# Substitutions at the interface of a CadI minibinder

The target was the cadmium-induced protein CadI.

Target sequence: MSRVQLALNVDDLDEAILFYSKLFNTSPAKVKPGYANFAVAEPALKLVLLENPGKGGSINHLGVEVESSDHVHAEIARLTGEGLFTDEEIGTTCCFATQDKVWVTGPGGEKWEVYTVLADSDTFGTSPQHPDDSAEDKDGVCCGSSAPAGEPAGTAPCC

Starting binder sequence: SMVAGIEAELRLLGRQIRKMAKRAAKGKLEPQEQELFALLIDFYAWLQRRLPIEREKERKRKKKKHQ

A model of the two together, with the target as the first chain:
């Protein structure tokens, strides 16, 4: 199955899910707040729907899913060796999944990703705490209490 | 409607396909971008084939409604 992804912005996720379910005669493979995807066999497509009111009818990004973290790392090395600008996200949560990925920006500013899914997640792409809240950095660095799936140990001494 | 939604999707994909075609003509598509380009072309073609089917379904619903 092709793992090529088209990610679209939609104004109303429920309306978009209804439309694409009818179009492809299939149910979404995943539905979460503000997110859905379809794994379509014909045409061979992973369609991602991202709810972004006011931006409906535009492409959010394009992507290629690969088989493993080794393939992601090999692609990072290849793109870096060709002098292309890359932005790497290793073991991060995005689109309700833990992923390894690299973002590539094309000459015209187009973004596309090469990624692999490591595990499903209950969150879109942030830890349970805000990324700009450094208080967790102090706690979690010491004892691993900043793990997304675990509670912050707010009084953890220090590891 | 389904017909209107397919028409809108074709316009969106067509714009993206034209952008990538310009880059392809300049030899500027990376290998993964070529795979994505081929997918967009395939999806576009699939939608073009689907459109008359959906138009016929809409006509039949209108006839059934009048009957």
């Amino acid at each position: 199955m092709s793992r090529v992804q088209l990610a679209l912005n939609v104004d109303d996720l429920d309306e978009a899910i209804l439309f694409y379910s009818k179009l492809f005669n299939t149910s979404p493979a995943k539905v979460k707040p503000g997110y859905a995807n379809f794994a379509v066999a014909e045409p061979a497509l992973k369609l991602v729907l991202l709810e972004n009111p006011g931006k409906g009818g535009s492409i959010n990004h394009l992507g290629v899913e690969v088989e493993s973290s080794d393939h992601v790392h090999a692609e990072i090395a290849r793109l870096t060796g060709e002098g292309l600008f890359t932005d790497e996200e290793i073991g991060t949560t995005c689109c309700f999944a833990t992923q390894d990925k690299v973002w590539v920006t094309g000459p015209g500013g187009e973004k596309w990703e090469v990624y692999t899914v490591l595990a499903d997640s209950d969150t879109f792409g942030t830890s349970p705490q805000h990324p700009d809240d450094s208080a967790e950095d102090k706690d979690g660095v010491c004892c691993g209490s900043s793990a997304p799936a675990g509670e912050p140990a707010g009084t953890a001494p220090c590891c | 409607s389904m017909v209107a939604g397919i028409e809108a999707e074709l316009r969106l994909l067509g714009r993206q396909i034209r952008k990538m075609a310009k880059r392809a003509a300049k030899g500027k598509l990376e290998p993964q971008e070529q795979e994505l380009f081929a997918l967009l072309i395939d999806f576009y073609a699939w939608l073009q084939r689907r459109l008359p089917i959906e138009r016929e379904k809409e006509r039949k619903r209108k006839k059934k409604k009048h009957q």

All structures and binding outcomes described here were computed, and none was measured.

## The interhelical loop and its flanking helices

With E30I and L36Y, the binder was predicted to rank far below the starting design, the initial incumbent. Binder Glu30, in the loop, had formed a salt bridge with target Arg78, while Leu36, in helix 2, had rested against target Val4, Leu62, Gly63, Val64 and Trp112. The candidate could not be placed reliably on CadI. Either the lost charge or the bulk of tyrosine may have been responsible.

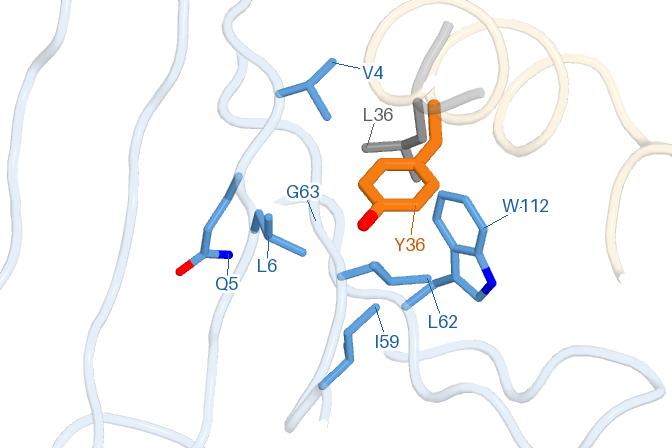
L36Y near target Val4, Leu62 and Trp112, with the old side chain in gray, the new one in orange and target residues in blue. The close-ups each come from a single predicted structure, whose polar contacts are dashed; the text counts only contacts that most of the models share.

The computed binding outcome for R23F, compared with the incumbent, was a wash, and the substitution was not retained. Arg23, in binder helix 1, had lain against target Pro107, and phenylalanine kept that contact while reaching Gly108. This target loop apparently did not require a charged partner.

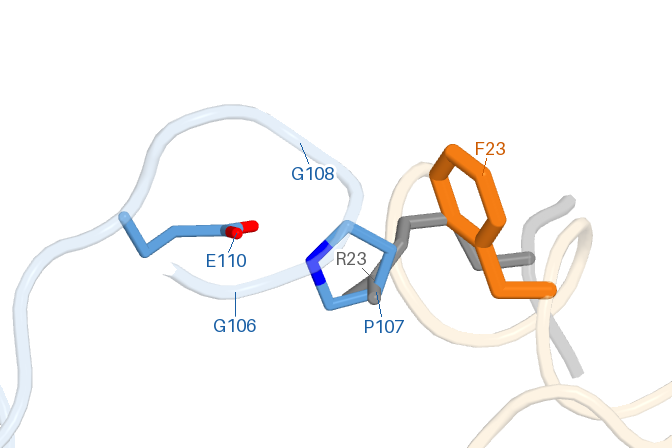
R23F beside target Pro107, Gly108 and Glu110.

Candidate I6R showed sharply decreased predicted affinity relative to the incumbent. Ile6, in binder helix 1, had touched Leu23 on a target helix, whereas arginine yielded no dependable binding mode. A charged group was probably costly to bury against this nonpolar surface.

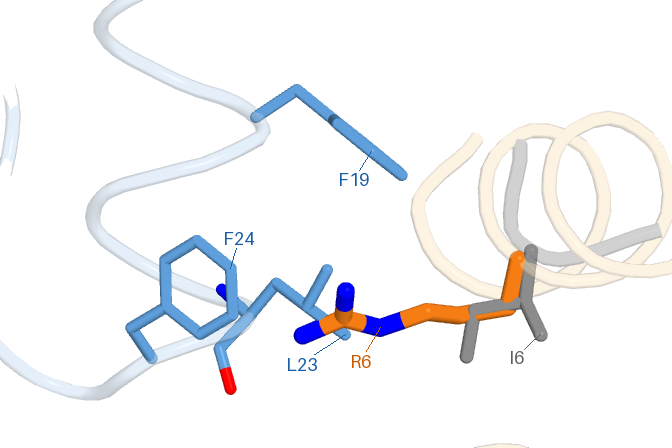
I6R laid onto the earlier design's pose, with target Phe19, Leu23 and Phe24.

The notable effect of L47I was that it greatly weakened the modelled interaction. Leu47, in binder helix 2, had also met target Leu23, but isoleucine made no lasting contact. Elsewhere, binder Glu35 lost target Val4 and binder Leu36 lost target Gly63 and Val64, although binder Gln16 gained target Leu62. Branching nearer the backbone may have shortened the side chain's reach and shifted the helix.

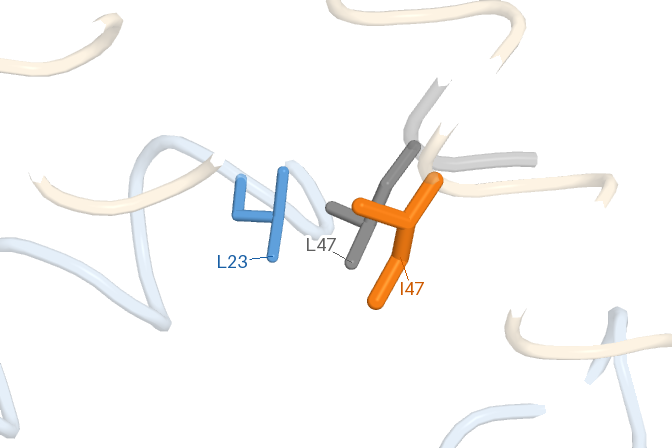
L47I beside target Leu23.

With R23K, the binder was expected to rank below the incumbent. Lysine preserved the positive charge but only grazed target Pro107. Together with the phenylalanine result, this suggested that a flat group able to lie against proline mattered more than charge.

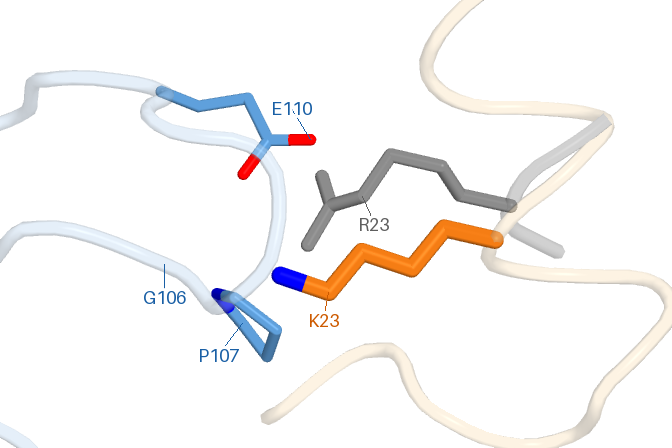
R23K near target Gly106, Pro107 and Glu110.

## The target's strands and neighbouring helix

The predicted outcome for E35M, set against the incumbent, was a loss. Binder Glu35 had touched target Val4, and methionine added Val64, but binder Leu36 parted from target Gly63 and Val64. The new contact may have come at the expense of its neighbour's packing.

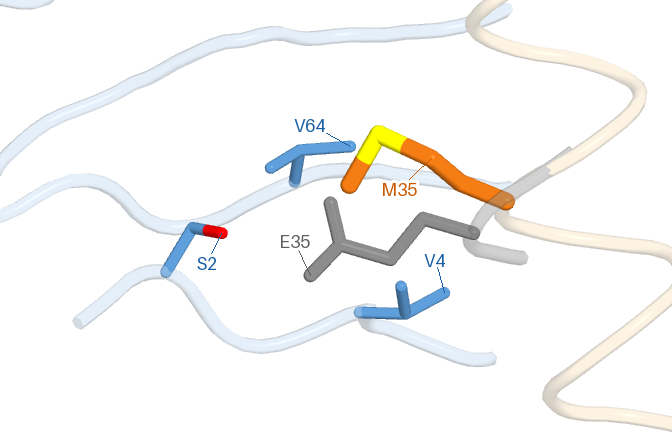
E35M with target Ser2, Val4 and Val64.

In the candidate carrying M2W and E9M, computed affinity fell far below the incumbent's. Binder Met2 had lain against target Phe19, Lys22 and Leu23, and binder Glu9 had hydrogen-bonded to target Tyr20. No credible complex emerged, and the effect of a bulky indole could not be separated from that of removing a hydrogen-bond partner.

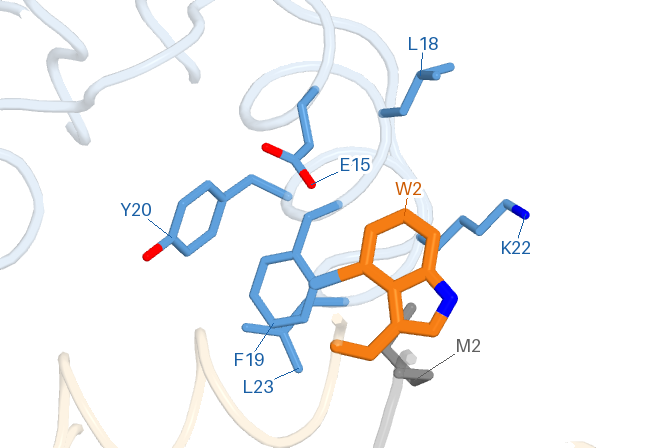
M2W near target Phe19, Tyr20, Lys22 and Leu23.

The main point about L36I was that it strengthened the predicted interaction, and this candidate became the incumbent. Isoleucine met the same target residues as leucine: Val4, Leu62, Gly63, Val64 and Trp112. Around it, binder Gln16 gained target Leu62 and binder Glu30 gained target Leu79 and Trp112, while binder Gln32 lost Trp112. The β-branched shape perhaps seated the binder better on these strands, although the same exchange had been damaging at position 47.

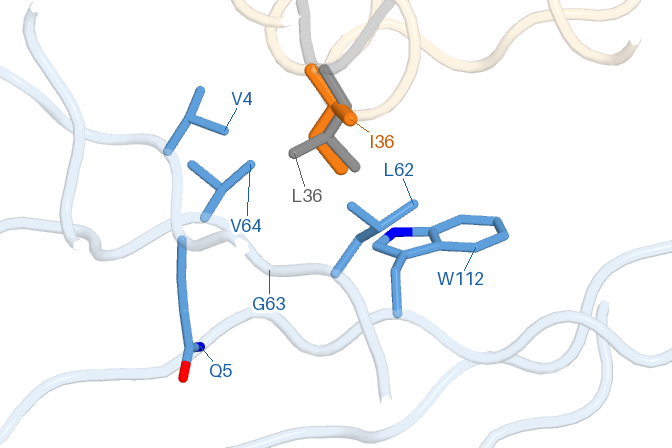
L36I against target Val4, Leu62, Gly63, Val64 and Trp112.

With R23V and W46S, the binder was predicted to rank far below the new incumbent. Binder Arg23 had contacted target Pro107, and binder Trp46 had covered target Leu23, Phe24, Glu42 and Pro43. The candidate's placement was uncertain. Serine could hardly replace so broad an aromatic surface, although the short valine may also have contributed.

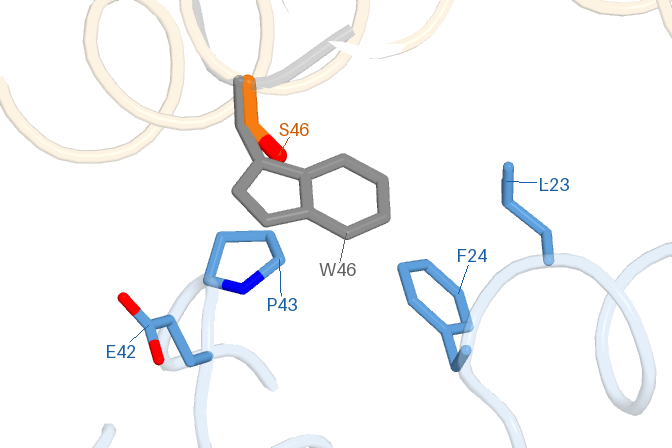
W46S superimposed on the earlier design's pose, with target Leu23, Phe24, Glu42 and Pro43.

The modelled outcome for L12W with Q32G was a heavy loss against the incumbent. Binder Leu12 had fitted against the target loop of Gly57, Ser58 and Ile59, and binder Gln32 against target Val64 and Glu75. No reliable arrangement was found for the pair. Tryptophan might have crowded the loop, and glycine, besides removing a side chain, tends to destabilize helices.

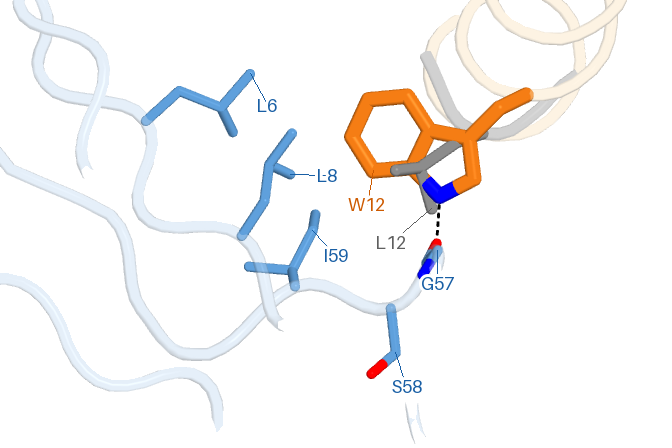
L12W beside target Gly57, Ser58 and Ile59.

The candidate combining E30N and I36N had much lower predicted affinity than the incumbent. It removed the charge that paired with target Arg78 and put a polar amide where isoleucine had met target Val4, Leu62 and Val64. Either change could explain the absence of a well-defined complex.

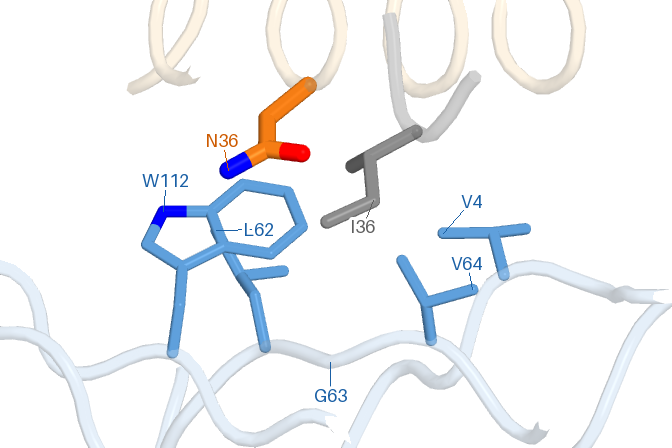
I36N with target Val4, Leu62, Val64 and Trp112.

Taken together, I6Q and E9I severely weakened the computed interaction. Binder Ile6 had offered a nonpolar surface to target Leu23, and binder Glu9 a hydrogen bond to target Tyr20. The substitutions reversed this pattern of polarity, plausibly mismatching one or both sites, and no trustworthy binding geometry resulted.

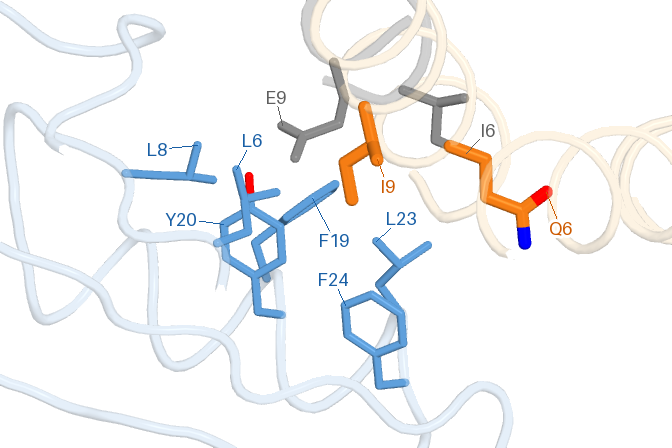
E9I and I6Q near target Phe19, Tyr20, Leu23 and Phe24.

With I36Y and W46R, the binder was expected to fall far below the incumbent. Tyrosine added bulk where binder Ile36 had fitted the target's strands, and arginine brought charge where binder Trp46 had covered target Leu23 and Phe24. The candidate had no dependable placement, and neither substitution could be blamed alone.

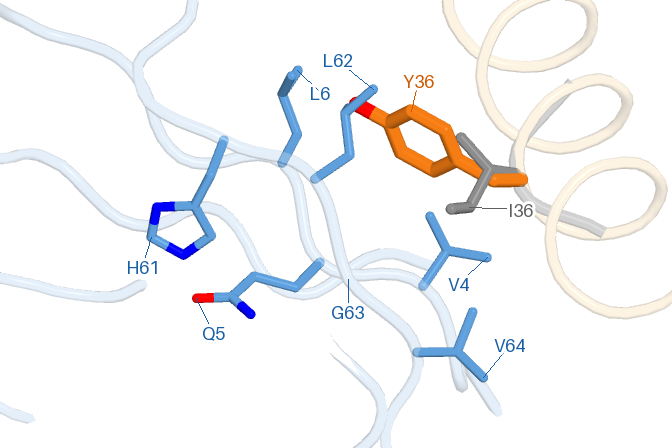
I36Y laid onto the earlier design's pose, with target Val4, Leu62, Gly63 and Val64.

The predicted outcome for I36Q, relative to the incumbent, was a large loss. Isoleucine's packing around target Val4, Leu62 and Val64 gave way to an unresolved binding mode. This single substitution isolated binder position 36, and suggested that the largely nonpolar patch could not compensate an amide for the water it would shed.

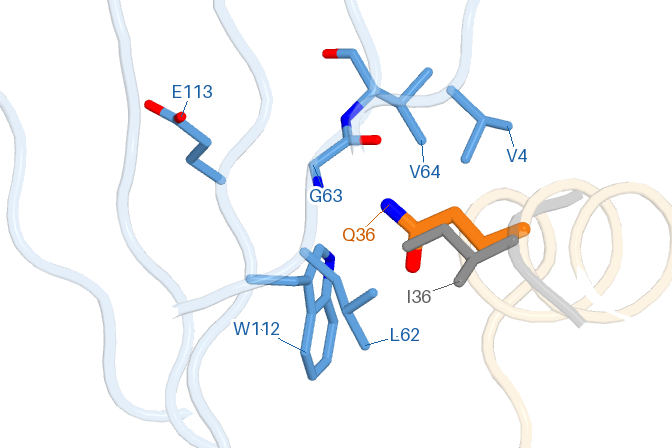
I36Q superimposed on the earlier design's pose, with target Val4, Leu62, Val64 and Trp112.

## The polar rim and the face of helix 2

The candidate bearing E33K and R50Q showed decreased modelled affinity relative to the incumbent. Binder Lys33 still lay against target Trp112, as glutamate had, while Gln50 gave up arginine's marginal contact with target Leu23. Binder Met20 gained target Trp112, but binder Glu30 lost its salt bridge to target Arg78 and drew away from Leu79 and Glu82. That rearrangement may explain the decline, though it could not be assigned to either substitution.

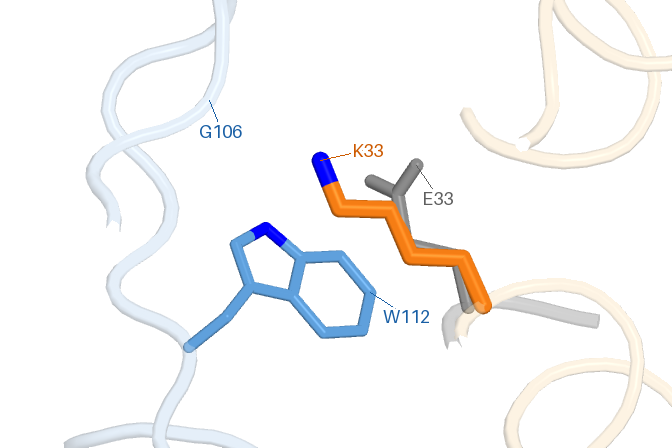
E33K beside target Gly106 and Trp112.

Q32T left the predicted strength of the interaction essentially unchanged and was not carried forward. Binder Gln32 had contacted target Val64 and Glu75, whereas threonine touched Val114 instead. One contact apparently made up for the others.

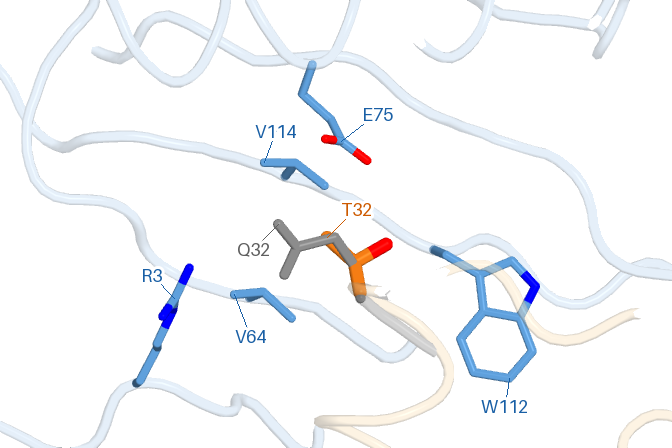
Q32T near target Val64, Glu75 and Val114.

With W46F, the binder was predicted to rank alongside the incumbent, which therefore stayed. Phenylalanine kept tryptophan's contacts with target Leu23, Phe24 and Pro43, but not Glu42. Binder Ile6 and Leu39 gained target Phe19 and Ala44, respectively, and binder Arg23 exchanged target Pro107 for a salt bridge with Glu110. A smaller aromatic ring seemed sufficient for this patch.

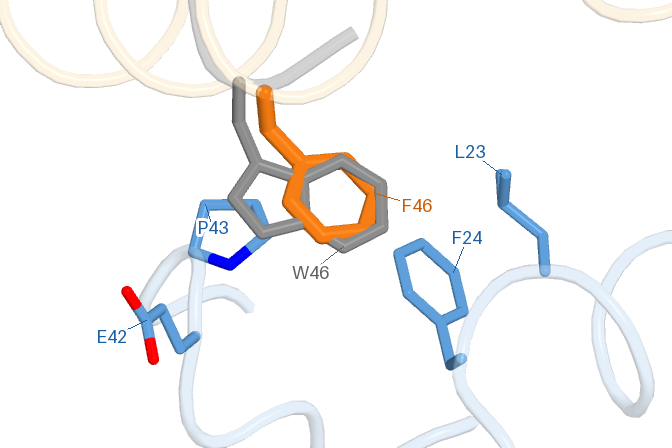
W46F against target Leu23, Phe24, Glu42 and Pro43.

The computed outcome for E30R, compared with the incumbent, was a loss. Binder Glu30 had paired with target Arg78 despite lying close to Glu82. Arginine inverted this arrangement, pairing with Glu82 while approaching the like-charged Arg78, and no longer touched target Leu79, Leu84 or Trp112. Binder Gln16 and Ile36 also lost target Leu62 and Gly63, respectively. The reduced packing probably outweighed a new salt bridge between binder Arg23 and target Glu110.

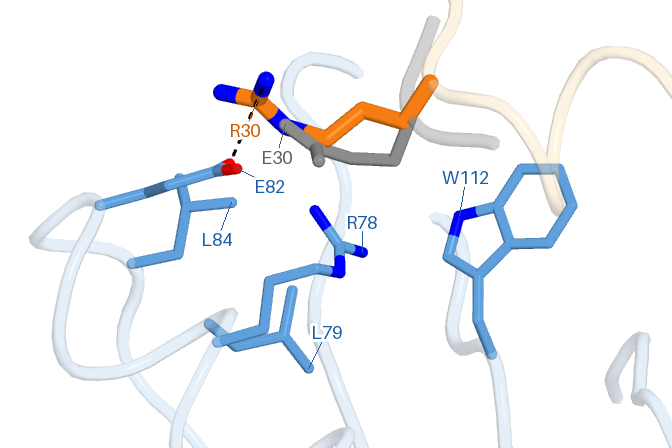
E30R among target Arg78, Leu79, Glu82, Leu84 and Trp112.

The candidate with R23F and L39A showed increased predicted affinity and replaced the incumbent. Binder Phe23 added target Gly108 to the existing Pro107 contact, while Ala39 kept target Val4 but relinquished Leu45. Binder Gln32 regained its packing against target Trp112 and binder Glu33 its hydrogen bond to that residue, although binder Gln16 lost target Leu62. The earlier neutrality of R23F hinted that the smaller side chain at position 39 let helix 2 settle more favorably. However, L39A was never tested alone, so the gain belonged to the pair.

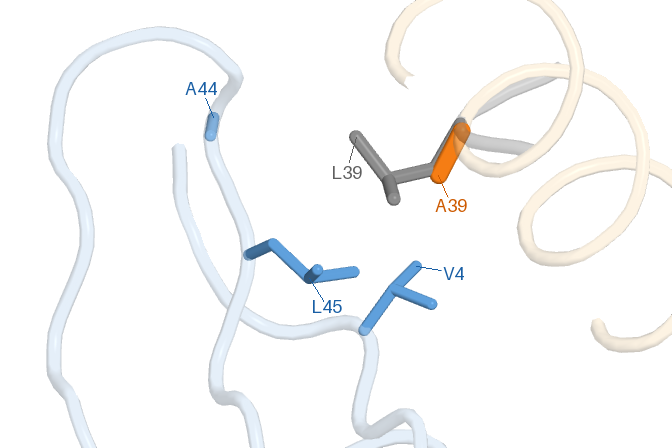
L39A near target Val4, Ala44 and Leu45.

## The interface as a whole

The best design overall carried R23F, L36I and L39A, and its predicted binding ranked far above that of the start.

Final binder sequence: SMVAGIEAELRLLGRQIRKMAKFAAKGKLEPQEQEIFAALIDFYAWLQRRLPIEREKERKRKKKKHQ

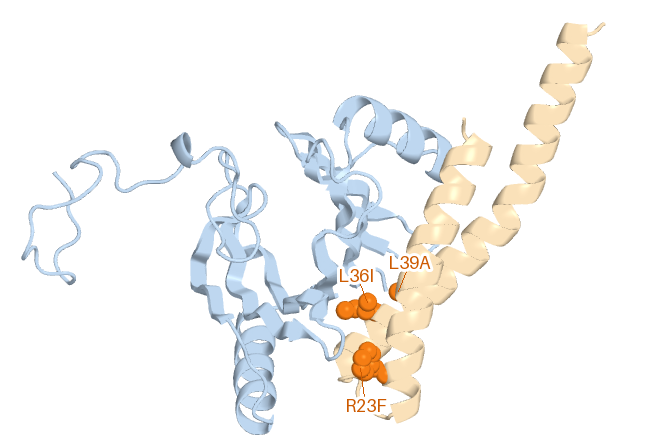
The whole final complex, with the target in pale blue, the binder in pale orange and side chains that differ from the start as orange spheres.

The predictions favored a binder that covered two nonpolar regions of CadI with closely fitting side chains. On the strands bearing target Val4, Leu62 and Val64, binder position 36 did best with isoleucine, ahead of leucine and far ahead of glutamine. Around target Leu23 and Phe24, they favored isoleucine at binder position 6, leucine at 47, and either tryptophan or phenylalanine at 46. Binder Met2, Leu12, Leu40 and Phe43 extended this face, but were never varied individually.

At the edges, the predictions favored glutamate at binder position 30, opposite target Arg78, and a flat side chain at 23 beside target Pro107, with binder Phe23 and Ala39 the best combination tried. The best design also kept binder Glu9, Glu33 and Glu35 as polar partners for target Tyr20, Trp112 and Arg3, respectively, and paired binder Lys19 with target Glu110. Binder position 32 accepted glutamine or threonine. The changes to avoid, on this computed evidence, were charged or polar groups at the nonpolar positions 6 and 36, charge reversal at 30, methionine at 35, and the seemingly conservative L47I and R23K, both of which loosened an existing contact.